Scientist: The target is Escherichia coli large ribosomal subunit protein uL18: MDKKSARIRRATRARRKLQELGATRLVVHRTPRHIYAQVIAPNGSEVLVAASTVEKAIAEQLKYTGNKDAAAAVGKAVAERALEKGIKDVSFDRSGFQYHGRVQALADAAREAGLQF

The starting antibody Fv, numbered sequentially along each chain, is: VH: EVQLVQSGAEVKKPGESLKISCKGSGYTFIDYGIGWVRQMPGKGLEWMGDIVIEKDKAYYSEKFKVQVTISADKSISTAYLQWSSLKASDTAMYYCARINVIDDLYIDYWGQGTLVTVSS VL: DIVMTQTPLSLSVTPGQPASISCRSSQSLVRKYAGDRLHWYLQKPGQSPQLLIYEVSNRFEGVPDRFSGSGSGTDFTLKISRVEAEDVGVYYCMQLKQLPYTFGQGTKVEIK

Modelled complex:
């Protein structure tokens, strides 16, 4: 089993559990060049807010869009957008990625901006 | 195997133009940066600038910003450093270097260097 | 600009003995959500520089475990537990926290 397939299986199992609990989810995904974050409604079908390094406003402030600095910027942005909509409490869904590096930087910035998880 | 192969040594006169190259192979070129580092004879290393290949955007040390142009051609995995008008003080070894940008930022691989000699 | 200052600038070592090189930055390299962007390079005589240690303490692939890095903030150290003939050259620290990126002046290591 390759690493991408194993990651997809881990993400699928975690996501099903969170959906069963009825949680609002902060979902993170990363590629070599970009970082993405979404806050998804408890029913699992509606994106309430999003932020990513593909957005011009975020990308223009970054030299590189795929590093820890970029992840922190996305974490702050998604948290601020969530708070503006009255969303404070979420469950973190790291999409099967390990909790370190860019994923951790995103999470730490989101928490500092006021998101609870 | 990651390789950065630079163009050959150059002997030039003051006032002449020059464009040196750095070809990357063994990796996905657009996913990384390419930096240029100067080493004057008997001296240390100086960062001149770099290019974010994906954005086609160069960043310069203020010292070098007016003096050189950094560019790249994605289709042939090649970065360039060029002068419009060389000075004798440009005599140095010039290295290209790959900037790893995955997770964090550091130079991981270097080209073999291009010796540029500018004399009247 | 962040100035990187290395000490000593020159070091003569008896083979098999330890060596230690200090690198100090004029500003803190601490990053809020990430580790310090302080890296060490070796330029052997007649060669291009090569990466030894990235992010303070991580040995790059193929680098012998006699090389180690430590430090944080403004003070960083490269140690060679037992210097060998192949370790001669000039060692540079480099910061990539903020533009412009800067190297230390270099530390020349020679065998006595």

Every structure and outcome here is computed, and none is confirmed by experiment.

What does VH I30T+A58T with VL L96A do? VH Ile30 grazes target Arg33; the other two make no steady contact.

Colleague: Computed binding stays about level. VH Thr30 hydrogen-bonds to target Arg33, but VH Glu54 stops packing there, so gains and losses may cancel. The starting design remains the reference.

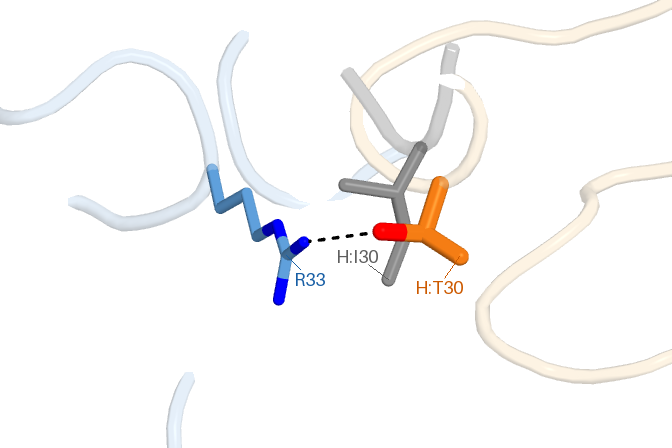
VH I30T beside target Arg33, with the old side chain gray, the new one orange and the target blue. In every panel, a dashed line is a polar contact in that particular model; a bond that most other predictions lack is treated as absent in the text.

Scientist: And VH K55R with VL G35E? VH Lys55 hydrogen-bonds to the backbone of target Leu62; VL Gly35 has no steady partner.

Colleague: The mutant matches the reference in silico. VH Arg55 bonds to the backbones of target Leu62 and Lys63, while VL Glu35 stays unengaged. Arginine seems to do much the same job as lysine.

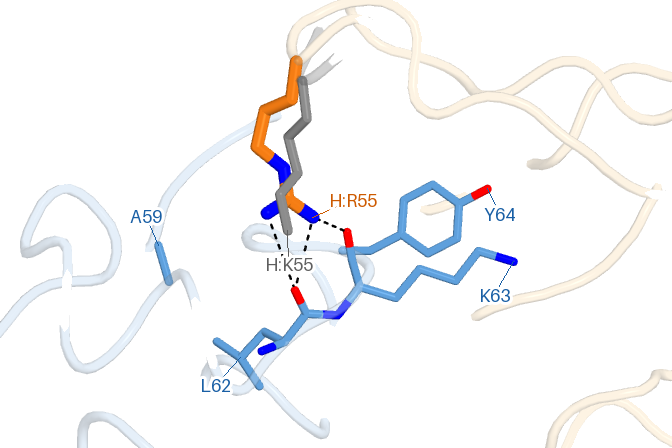
VH K55R with target Ala59, Leu62, Lys63 and Tyr64.

Scientist: What about VH Y59F+D104Q with VL Y101Q? VH Tyr59 rests on target Lys63, VL Tyr101 hydrogen-bonds to it, and VH Asp104 salt-bridges target Lys68.

Colleague: Computed binding goes down sharply, with no reliable pose. Weakening polar contacts to both lysines could be responsible.

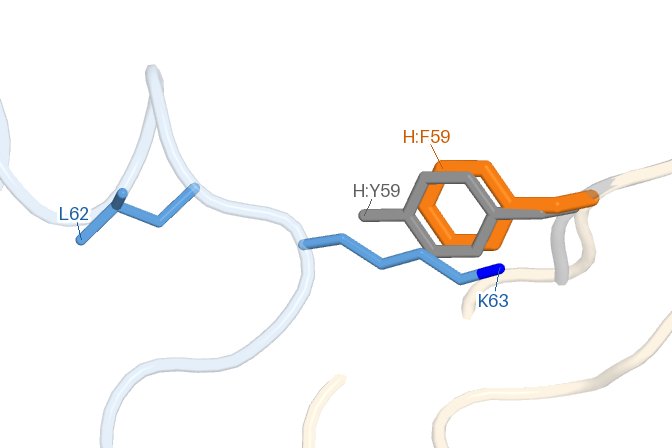
VH Y59F with target Leu62 and Lys63.

Scientist: And VH I30Q with VL E55Q? The original residues only brush target Arg33 and Lys68, respectively.

Colleague: It underperforms in silico, and its placement is uncertain. Such faint contacts don't readily explain the loss.

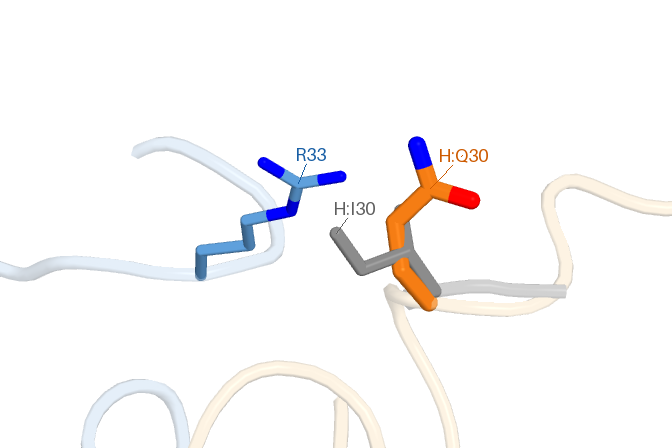
VH I30Q beside target Arg33.

Scientist: How does VH V52Y+K55W with VL Y101W fare? VH Val52 sits against target Lys63 and Tyr64; VH Lys55 and VL Tyr101 hydrogen-bond to target Leu62 and Lys63, respectively.

Colleague: It underperforms by a wide margin in silico. The pose is unreliable, but three larger side chains might together crowd this target loop.

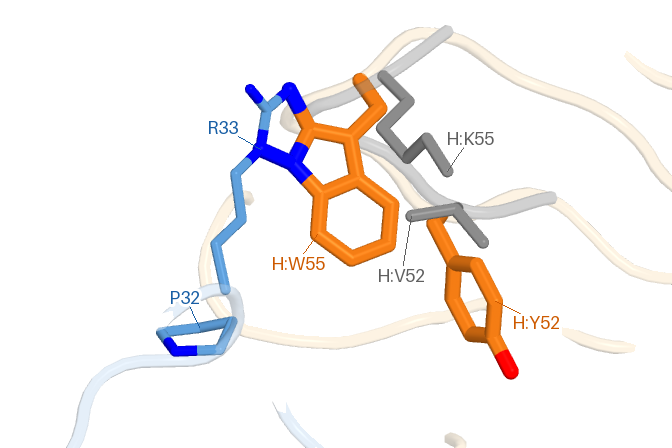
VH V52Y+K55W near target Pro32 and Arg33, with the old binder overlaid on the new pose.

Scientist: And VH K55V+D104Y with VL R37H+E55D? VH Lys55 bonds to target Leu62, VH Asp104 and VL Arg37 salt-bridge target Lys68 and Asp69, respectively, and VL Glu55 skims that lysine.

Colleague: Computed binding goes down slightly. VH Val55 and VL Asp55 lack steady contacts, and both salt bridges fade to light touches. New packing by VL Arg31 and Tyr33 may cushion the loss.

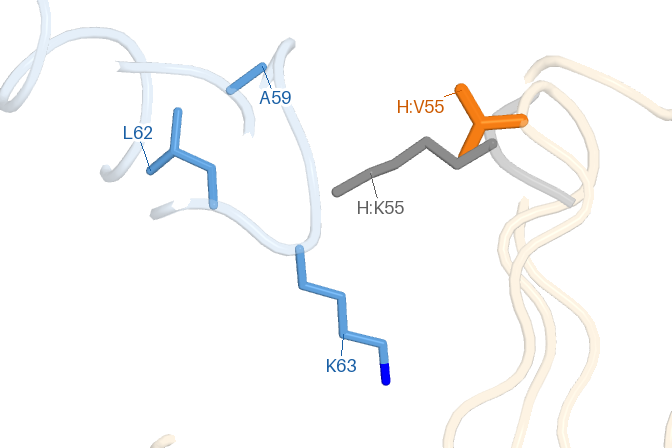
VH K55V with target Ala59, Leu62 and Lys63.

Scientist: What about VL Y33K+Y101D? VL Tyr33 lies across target Ala72, Ala105, Asp108 and Ala109 and hydrogen-bonds to target Glu112; VL Tyr101 bonds to target Lys63.

Colleague: Computed binding goes down steeply, leaving no trustworthy pose. That alanine-rich helical surface probably suits a ring better than lysine, though either mutation could be responsible.

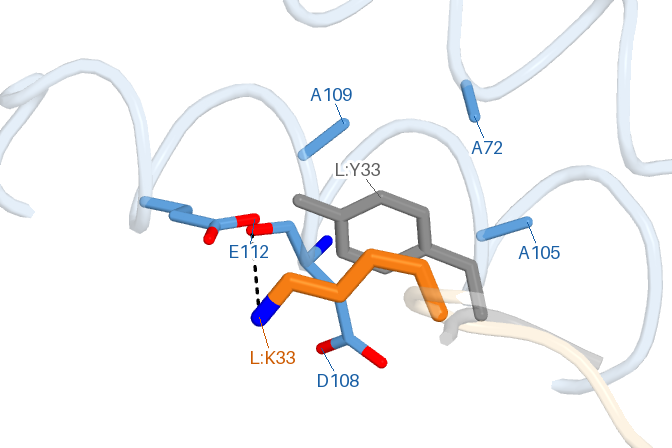
VL Y33K with target Ala72, Ala105, Asp108, Ala109 and Glu112.

Scientist: And VH I102Y+D103W with VL R31H+K32R? Both VH residues graze target Arg102, while VL Arg31 and Lys32 salt-bridge target Asp69 and Glu112, respectively.

Colleague: The mutant strongly underperforms in silico and cannot be placed with confidence. Added bulk in CDR-H3 and lost charge in CDR-L1 are both plausible causes.

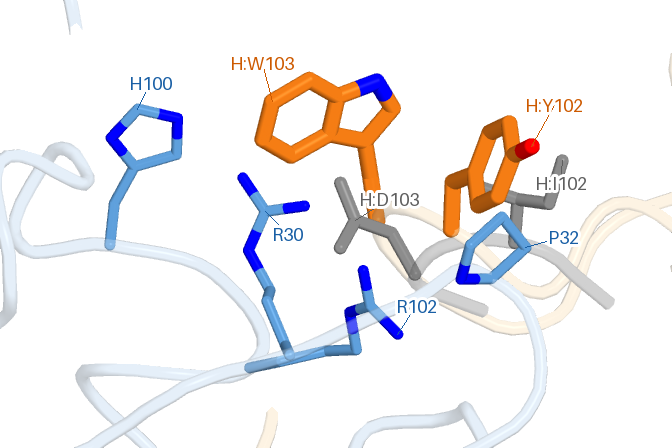
VH I102Y+D103W with target Arg30, Pro32, His100 and Arg102.

Scientist: What does VH V52M+V101I+D104E with VL A34D do? Both valines lean on target Tyr64; VH Asp104 pairs with target Lys68, which VL Ala34 also touches.

Colleague: Computed binding goes far down, and the new contacts are uncertain. The VH mutations conserve chemistry, so their combined size or the added VL charge may matter.

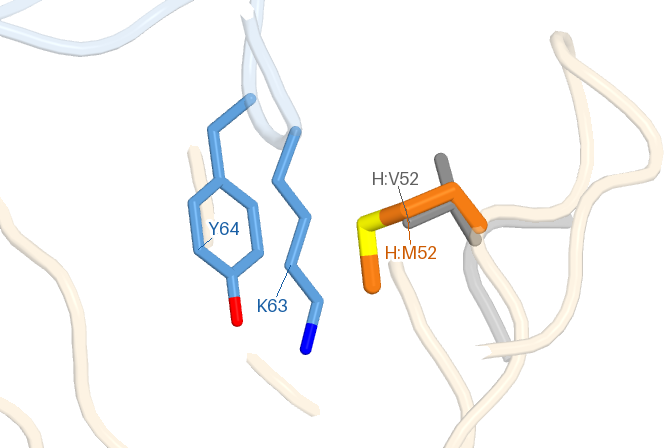
VH V52M with target Lys63 and Tyr64.

Scientist: And VH D50W with VL K32Y+Y33F+L99M? VH Asp50 salt-bridges target Lys63, which VL Leu99 brushes; VL Lys32 and Tyr33 both engage target Glu112.

Colleague: It underperforms heavily in silico, without a dependable pose. Removing the groups behind two salt bridges and a hydrogen bond is a likely reason.

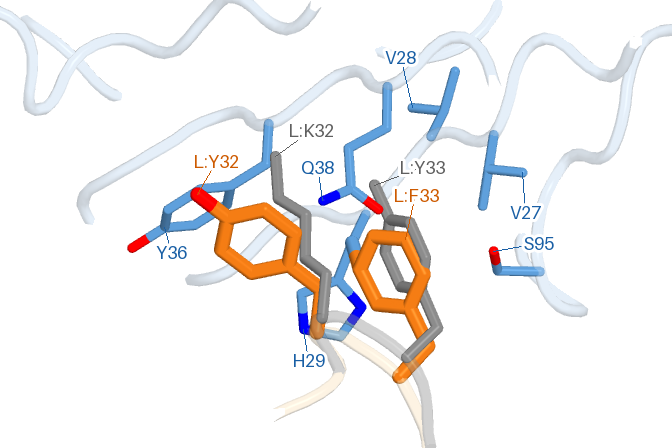
VL K32Y+Y33F near target His29, Tyr36 and Gln38, with the old binder overlaid on the new pose.

Scientist: How about VH E54D+K55R? VH Glu54 packs against and salt-bridges target Arg33; VH Lys55 bonds to the backbone of target Leu62.

Colleague: Computed binding hardly moves. VH Asp54 keeps both interactions, and VH Arg55 reaches the backbones of target Ala59, Leu62 and Lys63. Preserving the charges apparently preserves the fit.

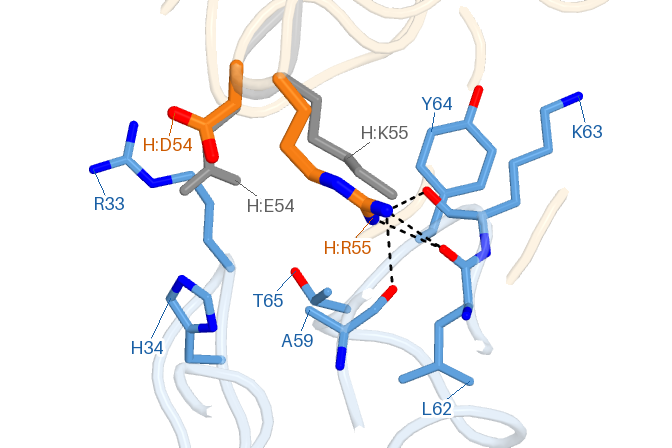
VH E54D+K55R with target Arg33, Ala59, Leu62 and Lys63.

Scientist: And VH K55R+V101T with VL L96M? VH Lys55 has that same backbone bond, VH Val101 rests on target Tyr64, and VL Leu96 has no steady contact.

Colleague: This mutant outperforms in silico and becomes the reference. VH Arg55 bonds to the backbones of target Ala59, Leu62 and Lys63 and packs against that lysine. VH Thr101 still meets target Tyr64, and VL Met96 stays unengaged. Earlier mutants with VH K55R are neutral, so the other mutations or the combination probably matter; the contacts don't settle which.

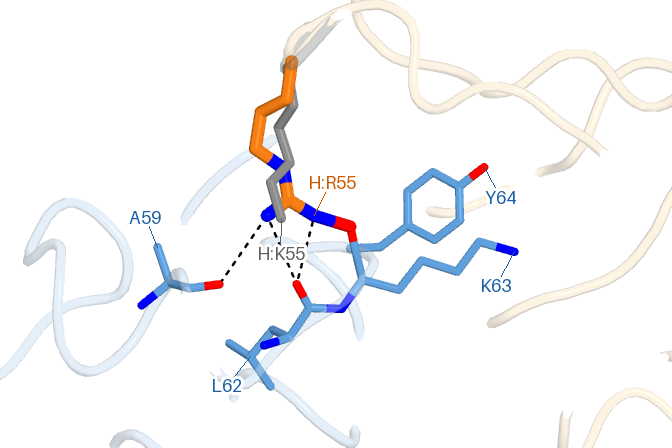
VH K55R with target Ala59, Leu62, Lys63 and Tyr64.

Scientist: What about VH R55F+Y59Q with VL A34D? VH Arg55 holds that backbone, VH Tyr59 rests on target Lys63, and VL Ala34 on target Lys68.

Colleague: Computed binding goes down sharply, and the pose is unresolved. Phenylalanine's side chain cannot donate those hydrogen bonds, which may contribute, as may the acid at VL position 34.

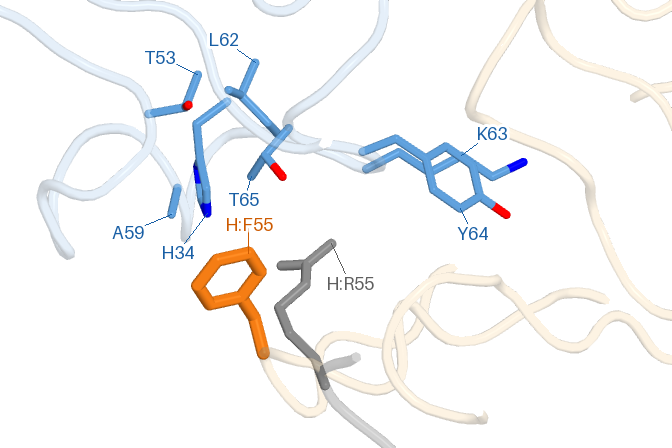
VH R55F with target Ala59, Leu62, Lys63 and Thr65.

Scientist: And VH E54D with VL L99D? VH Glu54 now lies against target Arg33 and hydrogen-bonds to target His34; VL Leu99 only grazes target Lys63.

Colleague: Computed binding goes up greatly, making this the reference. VH Asp54 packs against and salt-bridges target Arg33, and VL Asp99 does likewise with target Lys63. The new charge pair at that lysine is the likelier cause, since the earlier mutant with VH E54D is neutral.

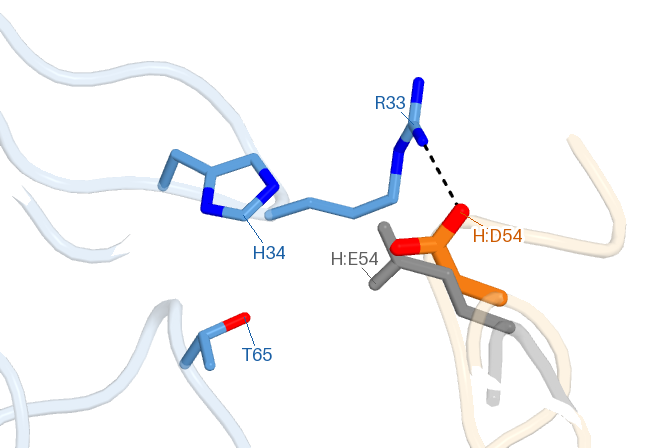
VH E54D with target Arg33, His34 and Thr65.

Scientist: How does VH D54E+R55K with VL D99L fare? The aspartates make those two salt bridges, and VH Arg55 bonds to the target backbone.

Colleague: It underperforms by far in silico. VH Glu54 and Lys55 retain the salt bridge and backbone bonds, but VL Leu99 scarcely reaches target Lys63. That again suggests VL Asp99 matters, without isolating it.

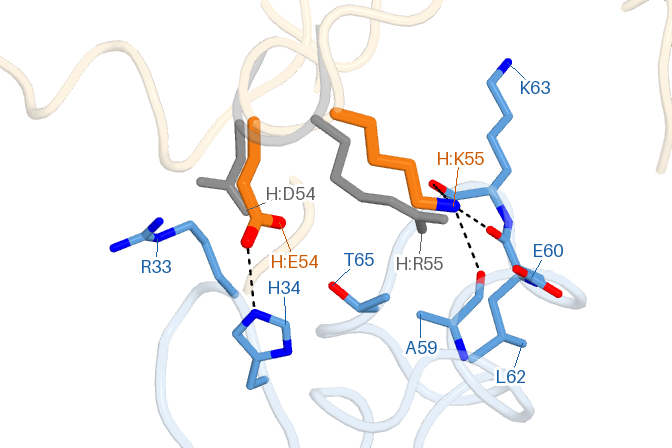
VH D54E+R55K with target Arg33, His34, Ala59, Leu62 and Lys63.

Scientist: And VH D54Y+D104Y with VL K32R+A34E? VH Asp54 pairs with target Arg33 and VL Lys32 with target Glu112; the other two sit against target Lys68.

Colleague: Computed binding goes down steeply. VH Tyr54 hydrogen-bonds to target Thr65 but forfeits the salt bridge, VH Tyr104 merely brushes target Lys68, and VL Arg32 keeps its pairing. VL Glu34 lands near target Asp69, so repulsion may compound the lost attraction.

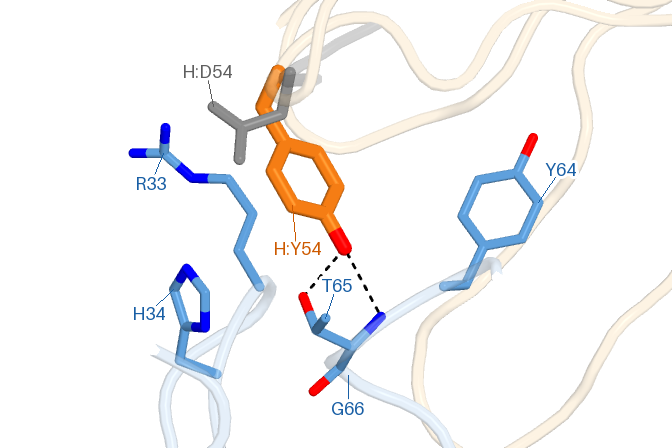
VH D54Y with target Arg33, His34, Tyr64 and Thr65.

Scientist: What about VH G33A+I51Y with VL V30E+A34G? VH Gly33 grazes target Tyr64, and the VH Ile51 backbone hydrogen-bonds to it. VL Ala34 rests on target Lys68; VL Val30 has no steady partner.

Colleague: It slightly outperforms in silico and becomes the reference. VH Ala33 and VL Gly34 touch only lightly, and the other two lack steady contacts. Elsewhere, VH Thr101 gains a backbone bond with target Asn67 and VH Asp103 packs against target Arg102, so the benefit may be indirect.

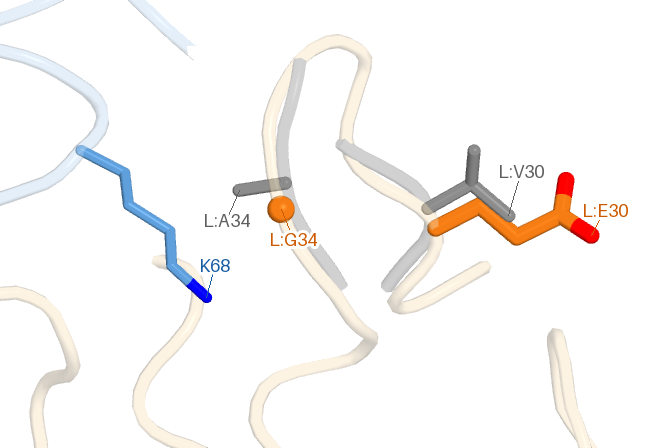
VL V30E+A34G with target Lys68.

Scientist: And VH Y51I+I99L with VL E30K+G34A? VH Ile99 skims target Tyr64 and VL Gly34 skims target Lys68; the others are unengaged.

Colleague: Computed binding is essentially unchanged, so the reference stays. VH Leu99 and VL Ala34 sit more closely against those residues, while the other two remain unengaged. Losing the backbone bond to target Asn67 may offset that packing.

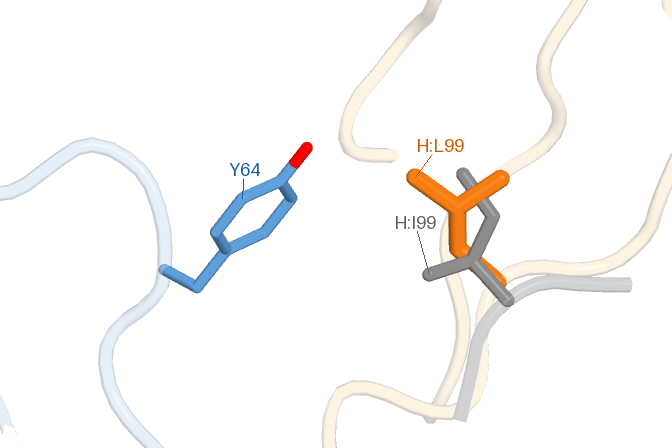
VH I99L beside target Tyr64.

Scientist: What does VH V52Y+Y59E+T101Q+D103S do? VH Val52 and Thr101 lean on target Tyr64, VH Tyr59 on target Lys63, and VH Asp103 salt-bridges target Arg102.

Colleague: It roughly ties in silico and is not carried forward. VH Tyr52 and Gln101 add hydrogen bonds, and VH Glu59 keeps its packing. VH Ser103 retains backbone bonds to target Gly66 and Lys68 but loses the salt bridge, and VH Arg55 loses bonds too. These changes seem to balance.

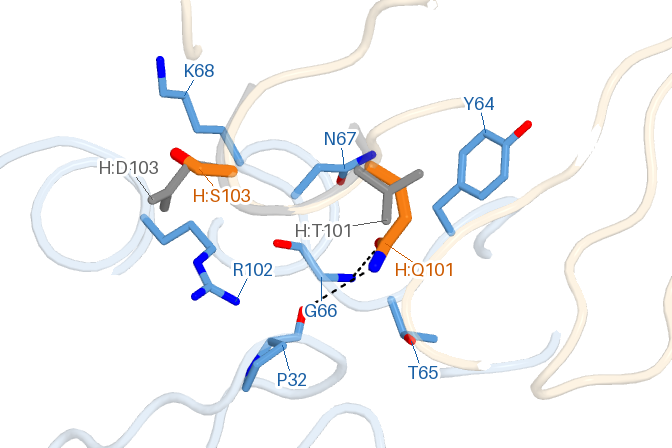
VH T101Q+D103S with target Pro32, Tyr64, Gly66, Asn67, Lys68 and Arg102.

Scientist: Which design is best overall?

Colleague: The current reference: VH: EVQLVQSGAEVKKPGESLKISCKGSGYTFIDYAIGWVRQMPGKGLEWMGDYVIDRDKAYYSEKFKVQVTISADKSISTAYLQWSSLKASDTAMYYCARINTIDDLYIDYWGQGTLVTVSS VL: DIVMTQTPLSLSVTPGQPASISCRSSQSLERKYGGDRLHWYLQKPGQSPQLLIYEVSNRFEGVPDRFSGSGSGTDFTLKISRVEAEDVGVYYCMQMKQDPYTFGQGTKVEIK

It carries VH G33A+I51Y+E54D+K55R+V101T and VL V30E+A34G+L96M+L99D. It far outperforms the starting design in silico, with a moderately confident predicted interface.

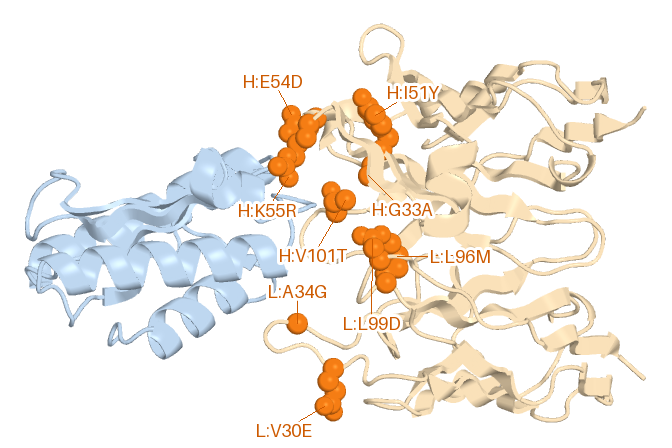
The final complex, with the target pale blue, the binder pale orange and side chains that differ from the start as orange spheres.

Scientist: What does this target want from a binder?

Colleague: The predictions favor matched charges around the target loop bearing Lys63 and Tyr64. Target Lys63 takes acids at VH 50 and VL 99, plus a hydrogen bond from VL Tyr101. Target Tyr64 is cradled by VH Val52, Thr101 and Leu105, while a long, basic donor at VH 55 holds the neighboring backbone.

They also favor acids at VH 31 and 54 for target Arg33 and at VH 104 for target Lys68. The target's acidic helical patch calls for the reverse: arginines at VL 31 and 37 for target Asp69, a basic residue at VL 32 for target Glu112, and VL Tyr33 across the alanines.

Mutations come in groups here, so individual preferences are inferences. Still, the predictions argue against acids at VL 34, replacing VL Tyr33 or Tyr101, and trading salt-bridging residues for bulky aromatics.